Q: The target is a putative endonuclease from Flavobacteriaceae: MPYVYILSNPRRTTLYINFTQDIDTCLAAHRAGTESPFTKKYILVHLIYFEPFEKIETAQARARQLKNWHRAWKWNLIMAANPKLRALSTTDAEPSSASQPYTL

The starting nanobody, numbered sequentially along its chain, is: EVQLAESGGGLVEPGGSLRLSCAASGRISDFNYMGWGRQAPGKQRELVATITSSGLRLYVDSVKGRFTISRDNAKNTVYLQMNSLKPEDTAVYYCNALKTLGLSGVIYSWGQGTQVTVSS

A model of the two together, with the target as the first chain:
Amino acid sequence: MPYVYILSNPRRTTLYINFTQDIDTCLAAHRAGTESPFTKKYILVHLIYFEPFEKIETAQARARQLKNWHRAWKWNLIMAANPKLRALSTTDAEPSSASQPYTL
Amino acid sequence: EVQLAESGGGLVEPGGSLRLSCAASGRISDFNYMGWGRQAPGKQRELVATITSSGLRLYVDSVKGRFTISRDNAKNTVYLQMNSLKPEDTAVYYCNALKTLGLSGVIYSWGQGTQVTVSS
């Protein structure tokens, strides 16, 4: 399923907006530092907002639209859904992570 | 336009369990996602859990491993199973739903809430 997603750093000063066909794999790659040198460098690994789509073309167009918004409007969109800017993640552990009973 | 009605809140001791339900007036399959938020006294509302139309489930760190979100499209209902409850989970719990309008934006709706109190 296509998604637009927004990542932020621990201090919540920077946003990274993109789209993907597979959000689980994409988020795991960002956390591992293998998806983008930019998100690796600035620790942009906290998912704070997302929008599901039926078509990848629409997700791509939406991501482009959001990137062009005023900075304050981006934050307002996110905070309407996520006022405390909490990071979201799955609880489904893959077998490769079974030796770690905690996140981190 | 969509009405969300929460139920299943109550008073429970630490370590206890509750199951919250959210009934929707429209088809829940028409929303891109549904979920739960909460607001403790004197605090800002915060997200708790989200489930997408494709069944992807996302949680905030403070509830991972304790709370489970699920949906039943036939009953038009979203659930939050809350186990190992802590006093810090005390809040009004709100159901929410998001429908994307493509490039026209989103509609984001909240219910009226159900009280959960965790106290010894």

A: Every structure and outcome here is a computed prediction, with no experimental confirmation.

Q: Is Leu56Phe predicted to be beneficial, detrimental or neutral?

A: Strongly detrimental. The binder's Leu56, in CDR2, only grazes the target's Tyr3, Ile23, Asp24 and Thr90. With phenylalanine, the complex cannot be modelled reliably, perhaps because a rigid ring needs more room.

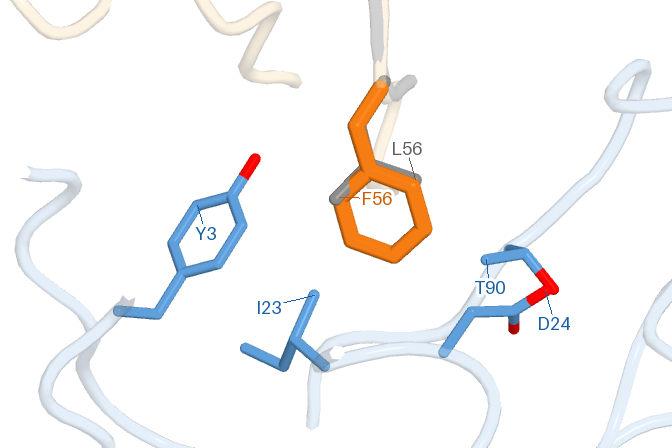
Leu56Phe beside target Tyr3, Ile23, Asp24 and Thr90, with the old side chain gray, the new one orange and target residues blue. The close-ups each come from a single predicted structure, whose polar contacts are dashed; only those that persist from model to model count as bonds in the text.

Q: If the binder carried Leu56Trp/Leu103Asp, would predicted binding get stronger?

A: No, it would weaken sharply, with no dependable binding mode. Position 56 gets an even larger ring, while a charge replaces CDR3's Leu103, which rests against the target's helical Ala61, Arg62 and Gln65. Either substitution could be responsible.

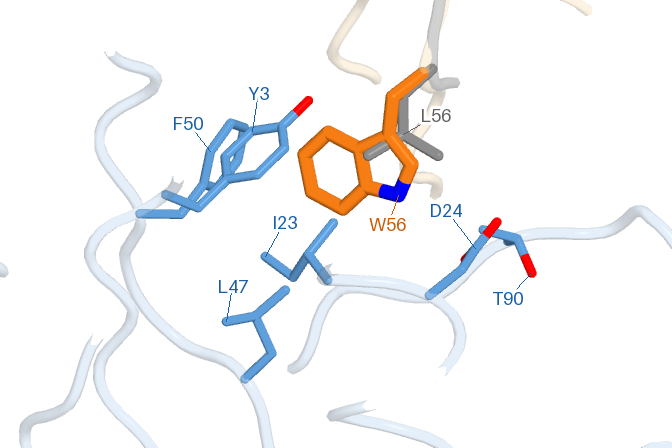
Leu56Trp, overlaid on the earlier pose, near target Tyr3, Ile23, Asp24 and Thr90.

Q: What does Leu103Gln do to complex formation?

A: It is predicted to be strongly disfavoured, and the binder's placement becomes uncertain. Leu103 hydrogen-bonds to the target's Gln65 through its backbone, which glutamine could also do. That suggests the helix needs the nonpolar side chain.

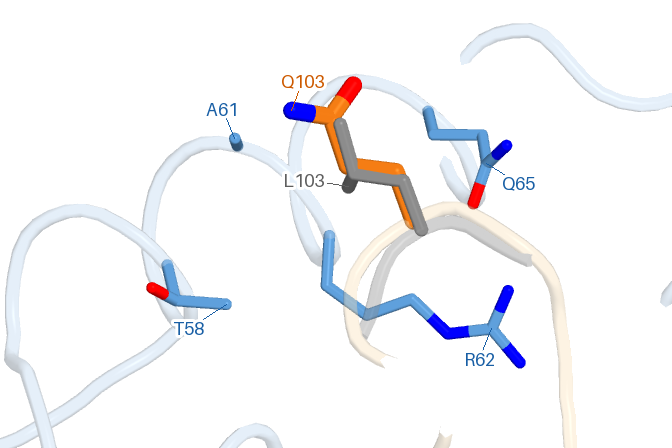
Leu103Gln beside target Thr58, Ala61, Arg62 and Gln65.

Q: Say we engineer in Leu98Arg/Gly102Tyr. Gain, loss or no real change?

A: A large predicted loss, leaving no reliable arrangement. In CDR3, Leu98 brushes the target's Tyr49, and Gly102 skims its Phe53, Thr58 and Arg62. Added charge or bulk could disturb the loop, but the effects cannot be separated.

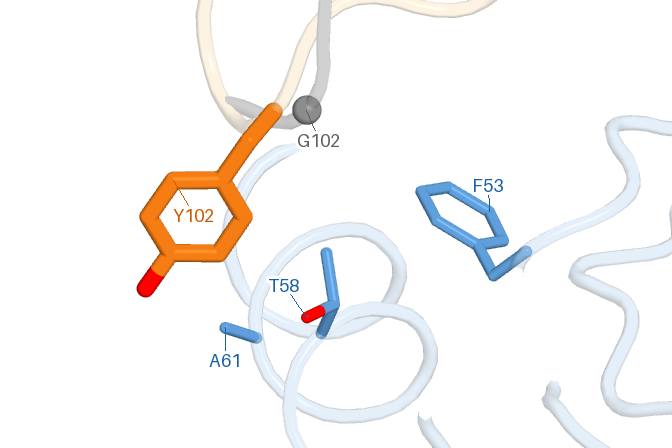
Gly102Tyr beside target Phe53, Thr58 and Ala61.

Q: Is predicted binding stronger or weaker with Gly102Ser?

A: Much weaker. Even a small side chain here leaves the docking unresolved. Glycine's slight contacts don't explain this; the loop may need its backbone flexibility or lack room for anything more.

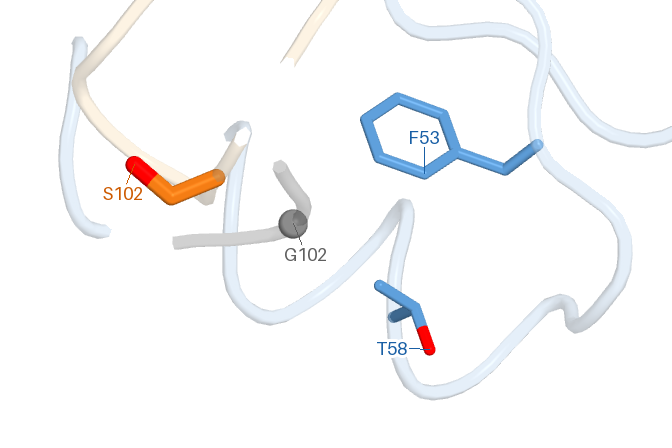
Gly102Ser beside target Phe53 and Thr58.

Q: Would Gly105Glu be expected to bind better or worse than the reference, the best design so far?

A: Far worse. Gly105 in CDR3 just reaches the target's Arg62, so glutamate might seem a natural salt-bridge partner, yet no credible complex emerges. Loop shape may matter more than charge pairing.

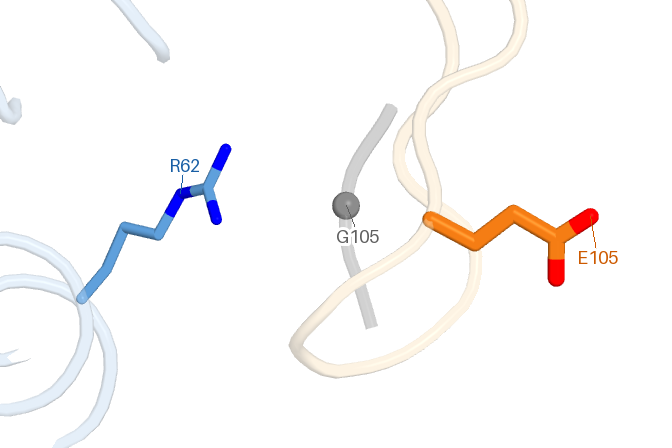
Gly105Glu, overlaid on the earlier pose, near target Arg62.

Q: Which label fits the prediction for Ser54Asn/Gly105Asp: beneficial, detrimental or neutral?

A: Strongly detrimental, with the pose in doubt. Ser54 in CDR2 lies against the target's Met1. Another acid in place of Gly105 echoes the previous step, though the larger asparagine may contribute too.

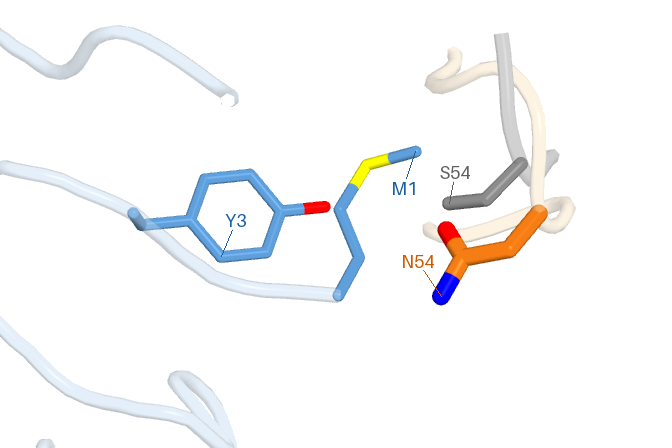
Ser54Asn beside target Met1 and Tyr3.

Q: Would Thr100Leu strengthen predicted binding?

A: No, it would weaken it greatly. Thr100 in CDR3 lightly meets the target's Pro52 and Phe53. Leucine offers these more nonpolar surface, but the binder has no trustworthy placement. The contacts give no clear reason.

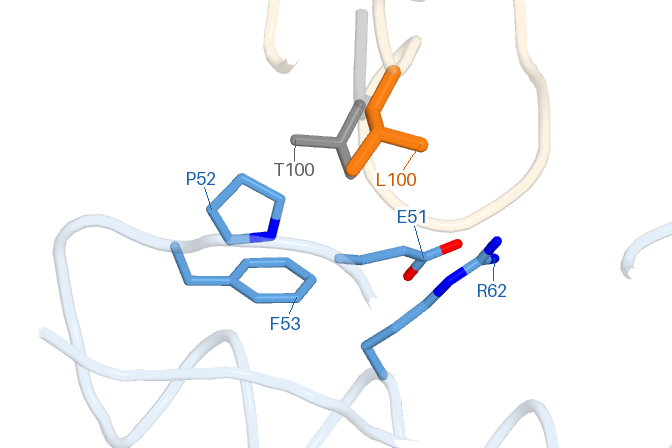
Thr100Leu beside target Glu51, Pro52, Phe53 and Arg62.

Q: How does Asn32Ser affect complex formation?

A: It is predicted to be favoured. Asn32 in CDR1 touches the target's Pro52 and hydrogen-bonds to its backbone. Serine gives up the bond but keeps the contact, and the binder's Thr100 now meets target Glu51. A smaller residue may let the neighbouring loop settle closer. This becomes the reference.

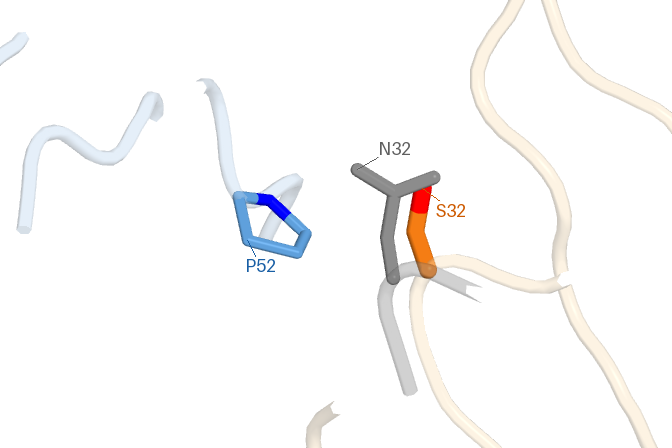
Asn32Ser beside target Pro52.

Q: Say we add Leu58Phe. Gain, loss or no real change?

A: A predicted gain. Leu58 in CDR2 sits against the target's Phe50, Leu88, Ser89 and Thr90. Phenylalanine lets go of Ser89 but extends to Ile23 and Leu47, apparently filling this hydrophobic patch better. The binder's Thr100 also engages target Phe53. The reference now carries Ser32 and Phe58.

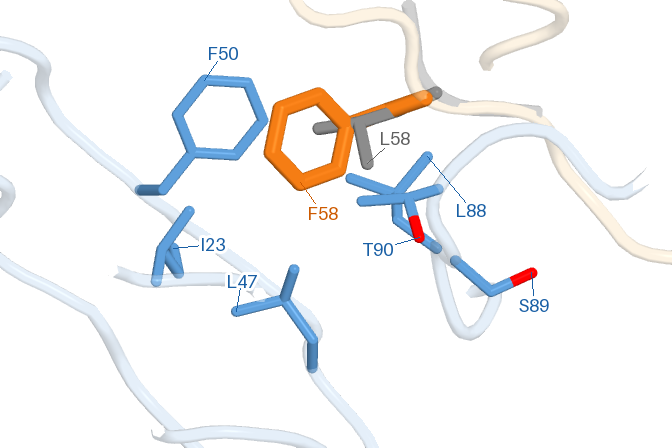
Leu58Phe among target Ile23, Leu47, Phe50, Leu88, Ser89 and Thr90.

Q: Stronger or weaker for Tyr33Glu/Gly102Arg?

A: Much weaker in the prediction, with no well-defined complex. Tyr33 in CDR1 covers the target's Phe50 and Pro52, a nonpolar surface ill suited to glutamate. However, replacing Gly102 is already damaging on its own, so the tyrosine's share is unknown.

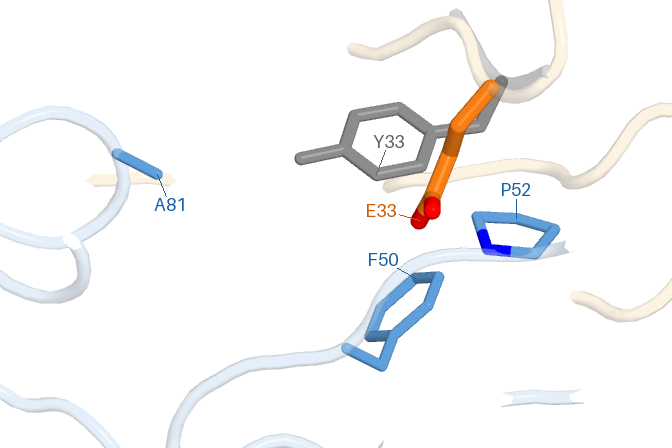
Tyr33Glu, overlaid on the earlier pose, near target Phe50, Pro52 and Ala81.

Q: Would Leu56Val bind better or worse than the reference?

A: Neither; it is predicted to be about the same. Leu56 now leans on the target's Thr90. Valine only brushes Thr90 and Tyr3, while the binder's Phe58 picks up Tyr3. The site seems to tolerate a smaller aliphatic residue more readily than a ring. The reference keeps leucine.

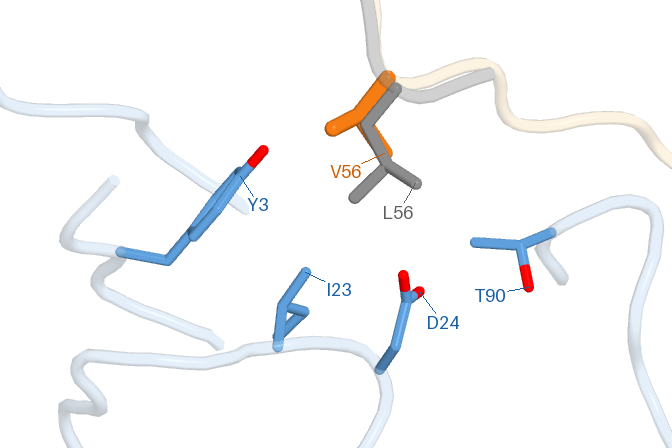
Leu56Val beside target Tyr3, Ile23, Asp24 and Thr90.

Q: Is Ser32Ile/Arg57Thr beneficial, detrimental or neutral?

A: Strongly detrimental by prediction, and the docking is unreliable. Isoleucine puts branched bulk beside the target's Pro52, where a small residue may fit best. Arg57 in CDR2 only skirts target Ser89, Thr90 and Thr91. Neither substitution can be singled out.

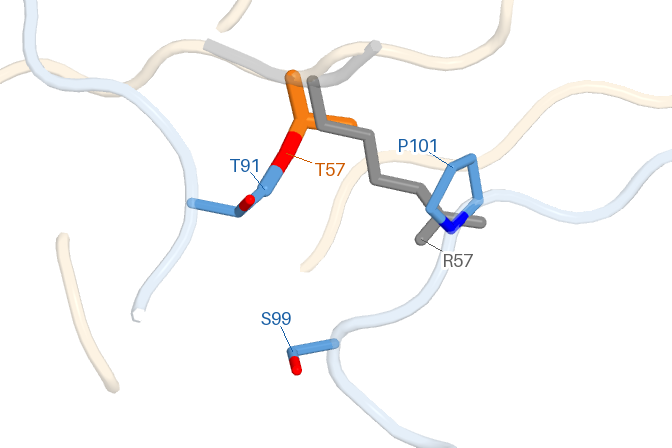
Arg57Thr with target Thr91, Ser99 and Pro101.

Q: If the binder carried Phe58Gly, would predicted binding get stronger?

A: No, it would fall steeply, with no convincing pose. Glycine removes the ring lying against the target's Ile23, Leu47, Phe50, Leu88 and Thr90, probably leaving that patch unfilled.

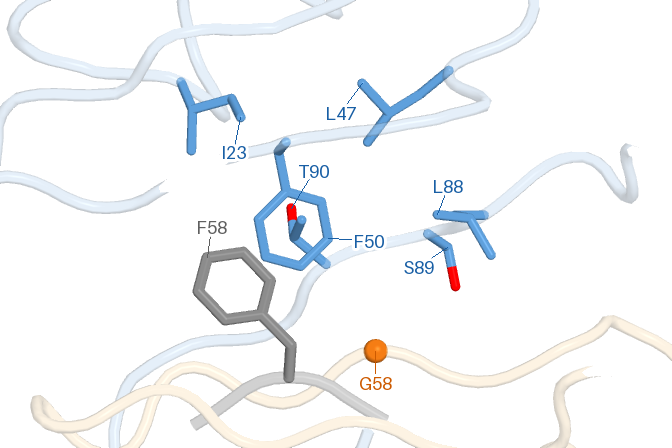
Phe58Gly among target Ile23, Leu47, Phe50, Leu88, Ser89 and Thr90.

Q: What is the outlook for complex formation with Phe58Tyr?

A: It is predicted to be strongly disfavoured. Tyrosine gains a hydrogen bond to the target's Asp24 and contact with Ser89, but loses Ile23 and Leu88, and the binder's Thr100 parts from target Phe53. Accommodating the hydroxyl may pull the ring off its hydrophobic partners, at a cost the new bond doesn't repay.

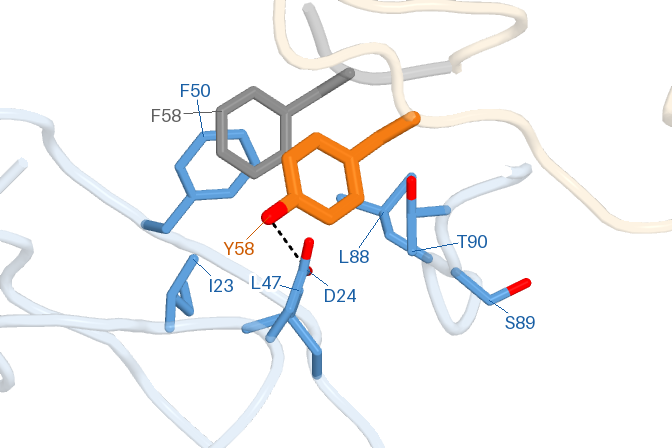
Phe58Tyr among target Ile23, Asp24, Leu47, Phe50 and Leu88.

Q: Say we introduce Thr50Ile/Ser53Gln. Gain, loss or no real change?

A: A predicted gain. In CDR2, isoleucine keeps threonine's contact with the target's Phe50 and may suit that ring better, having no hydroxyl. Ser53 grazes target Met1, and glutamine also brushes Glu54. Neither can take sole credit, and both enter the reference.

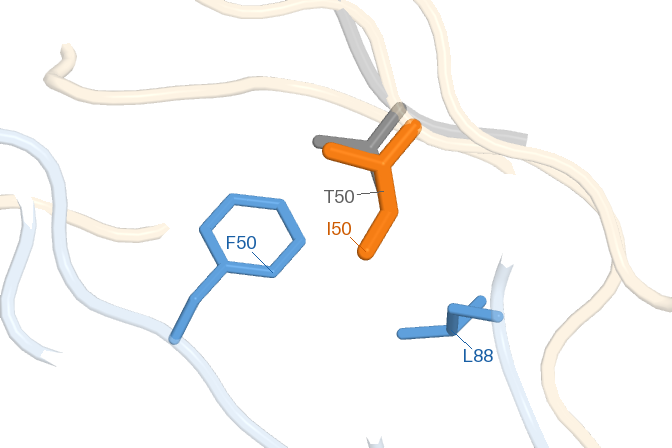
Thr50Ile beside target Phe50 and Leu88.

Q: Which design is best overall?

A: The one carrying Asn32Ser/Thr50Ile/Ser53Gln/Leu58Phe. Its interface is modelled with confidence, and its predicted binding is far better than the starting design's: EVQLAESGGGLVEPGGSLRLSCAASGRISDFSYMGWGRQAPGKQRELVAIITQSGLRFYVDSVKGRFTISRDNAKNTVYLQMNSLKPEDTAVYYCNALKTLGLSGVIYSWGQGTQVTVSS

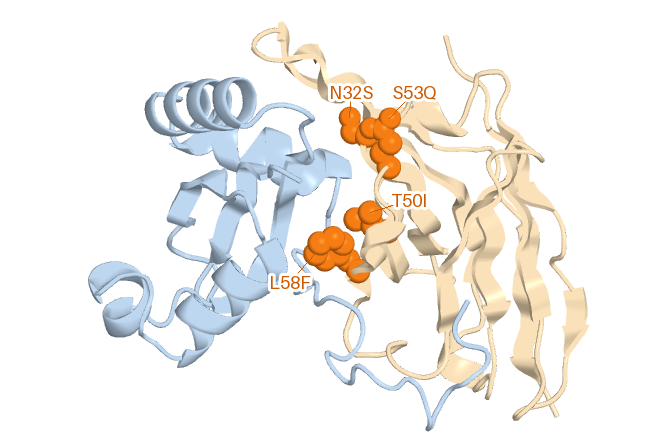
The final complex, with the target pale blue, the binder pale orange and the changed side chains as orange spheres.

Q: What does this target want from a binder?

A: The predictions favour nonpolar cover around the target's Phe50, supplied by the binder's Tyr33, Ile50, Thr52 and Phe58, with position 58 preferring phenylalanine to leucine, tyrosine or glycine. They also favour a small serine at 32, a modest aliphatic residue at 56, threonine at 100, glycines at 102 and 105, and leucine at 103 against the helix.

Other modelled contacts remain untested by substitution. Binder Glu46 forms a salt bridge with target Arg86, binder Tyr59 and Lys64 hydrogen-bond to target Ser89, and binder Leu47 and Tyr108 meet target Ala81.

The predictions argue against rings at 56, polar residues at 103, replacing either of those CDR3 glycines, and trading hydrophobic fit at 58 for a hydrogen bond.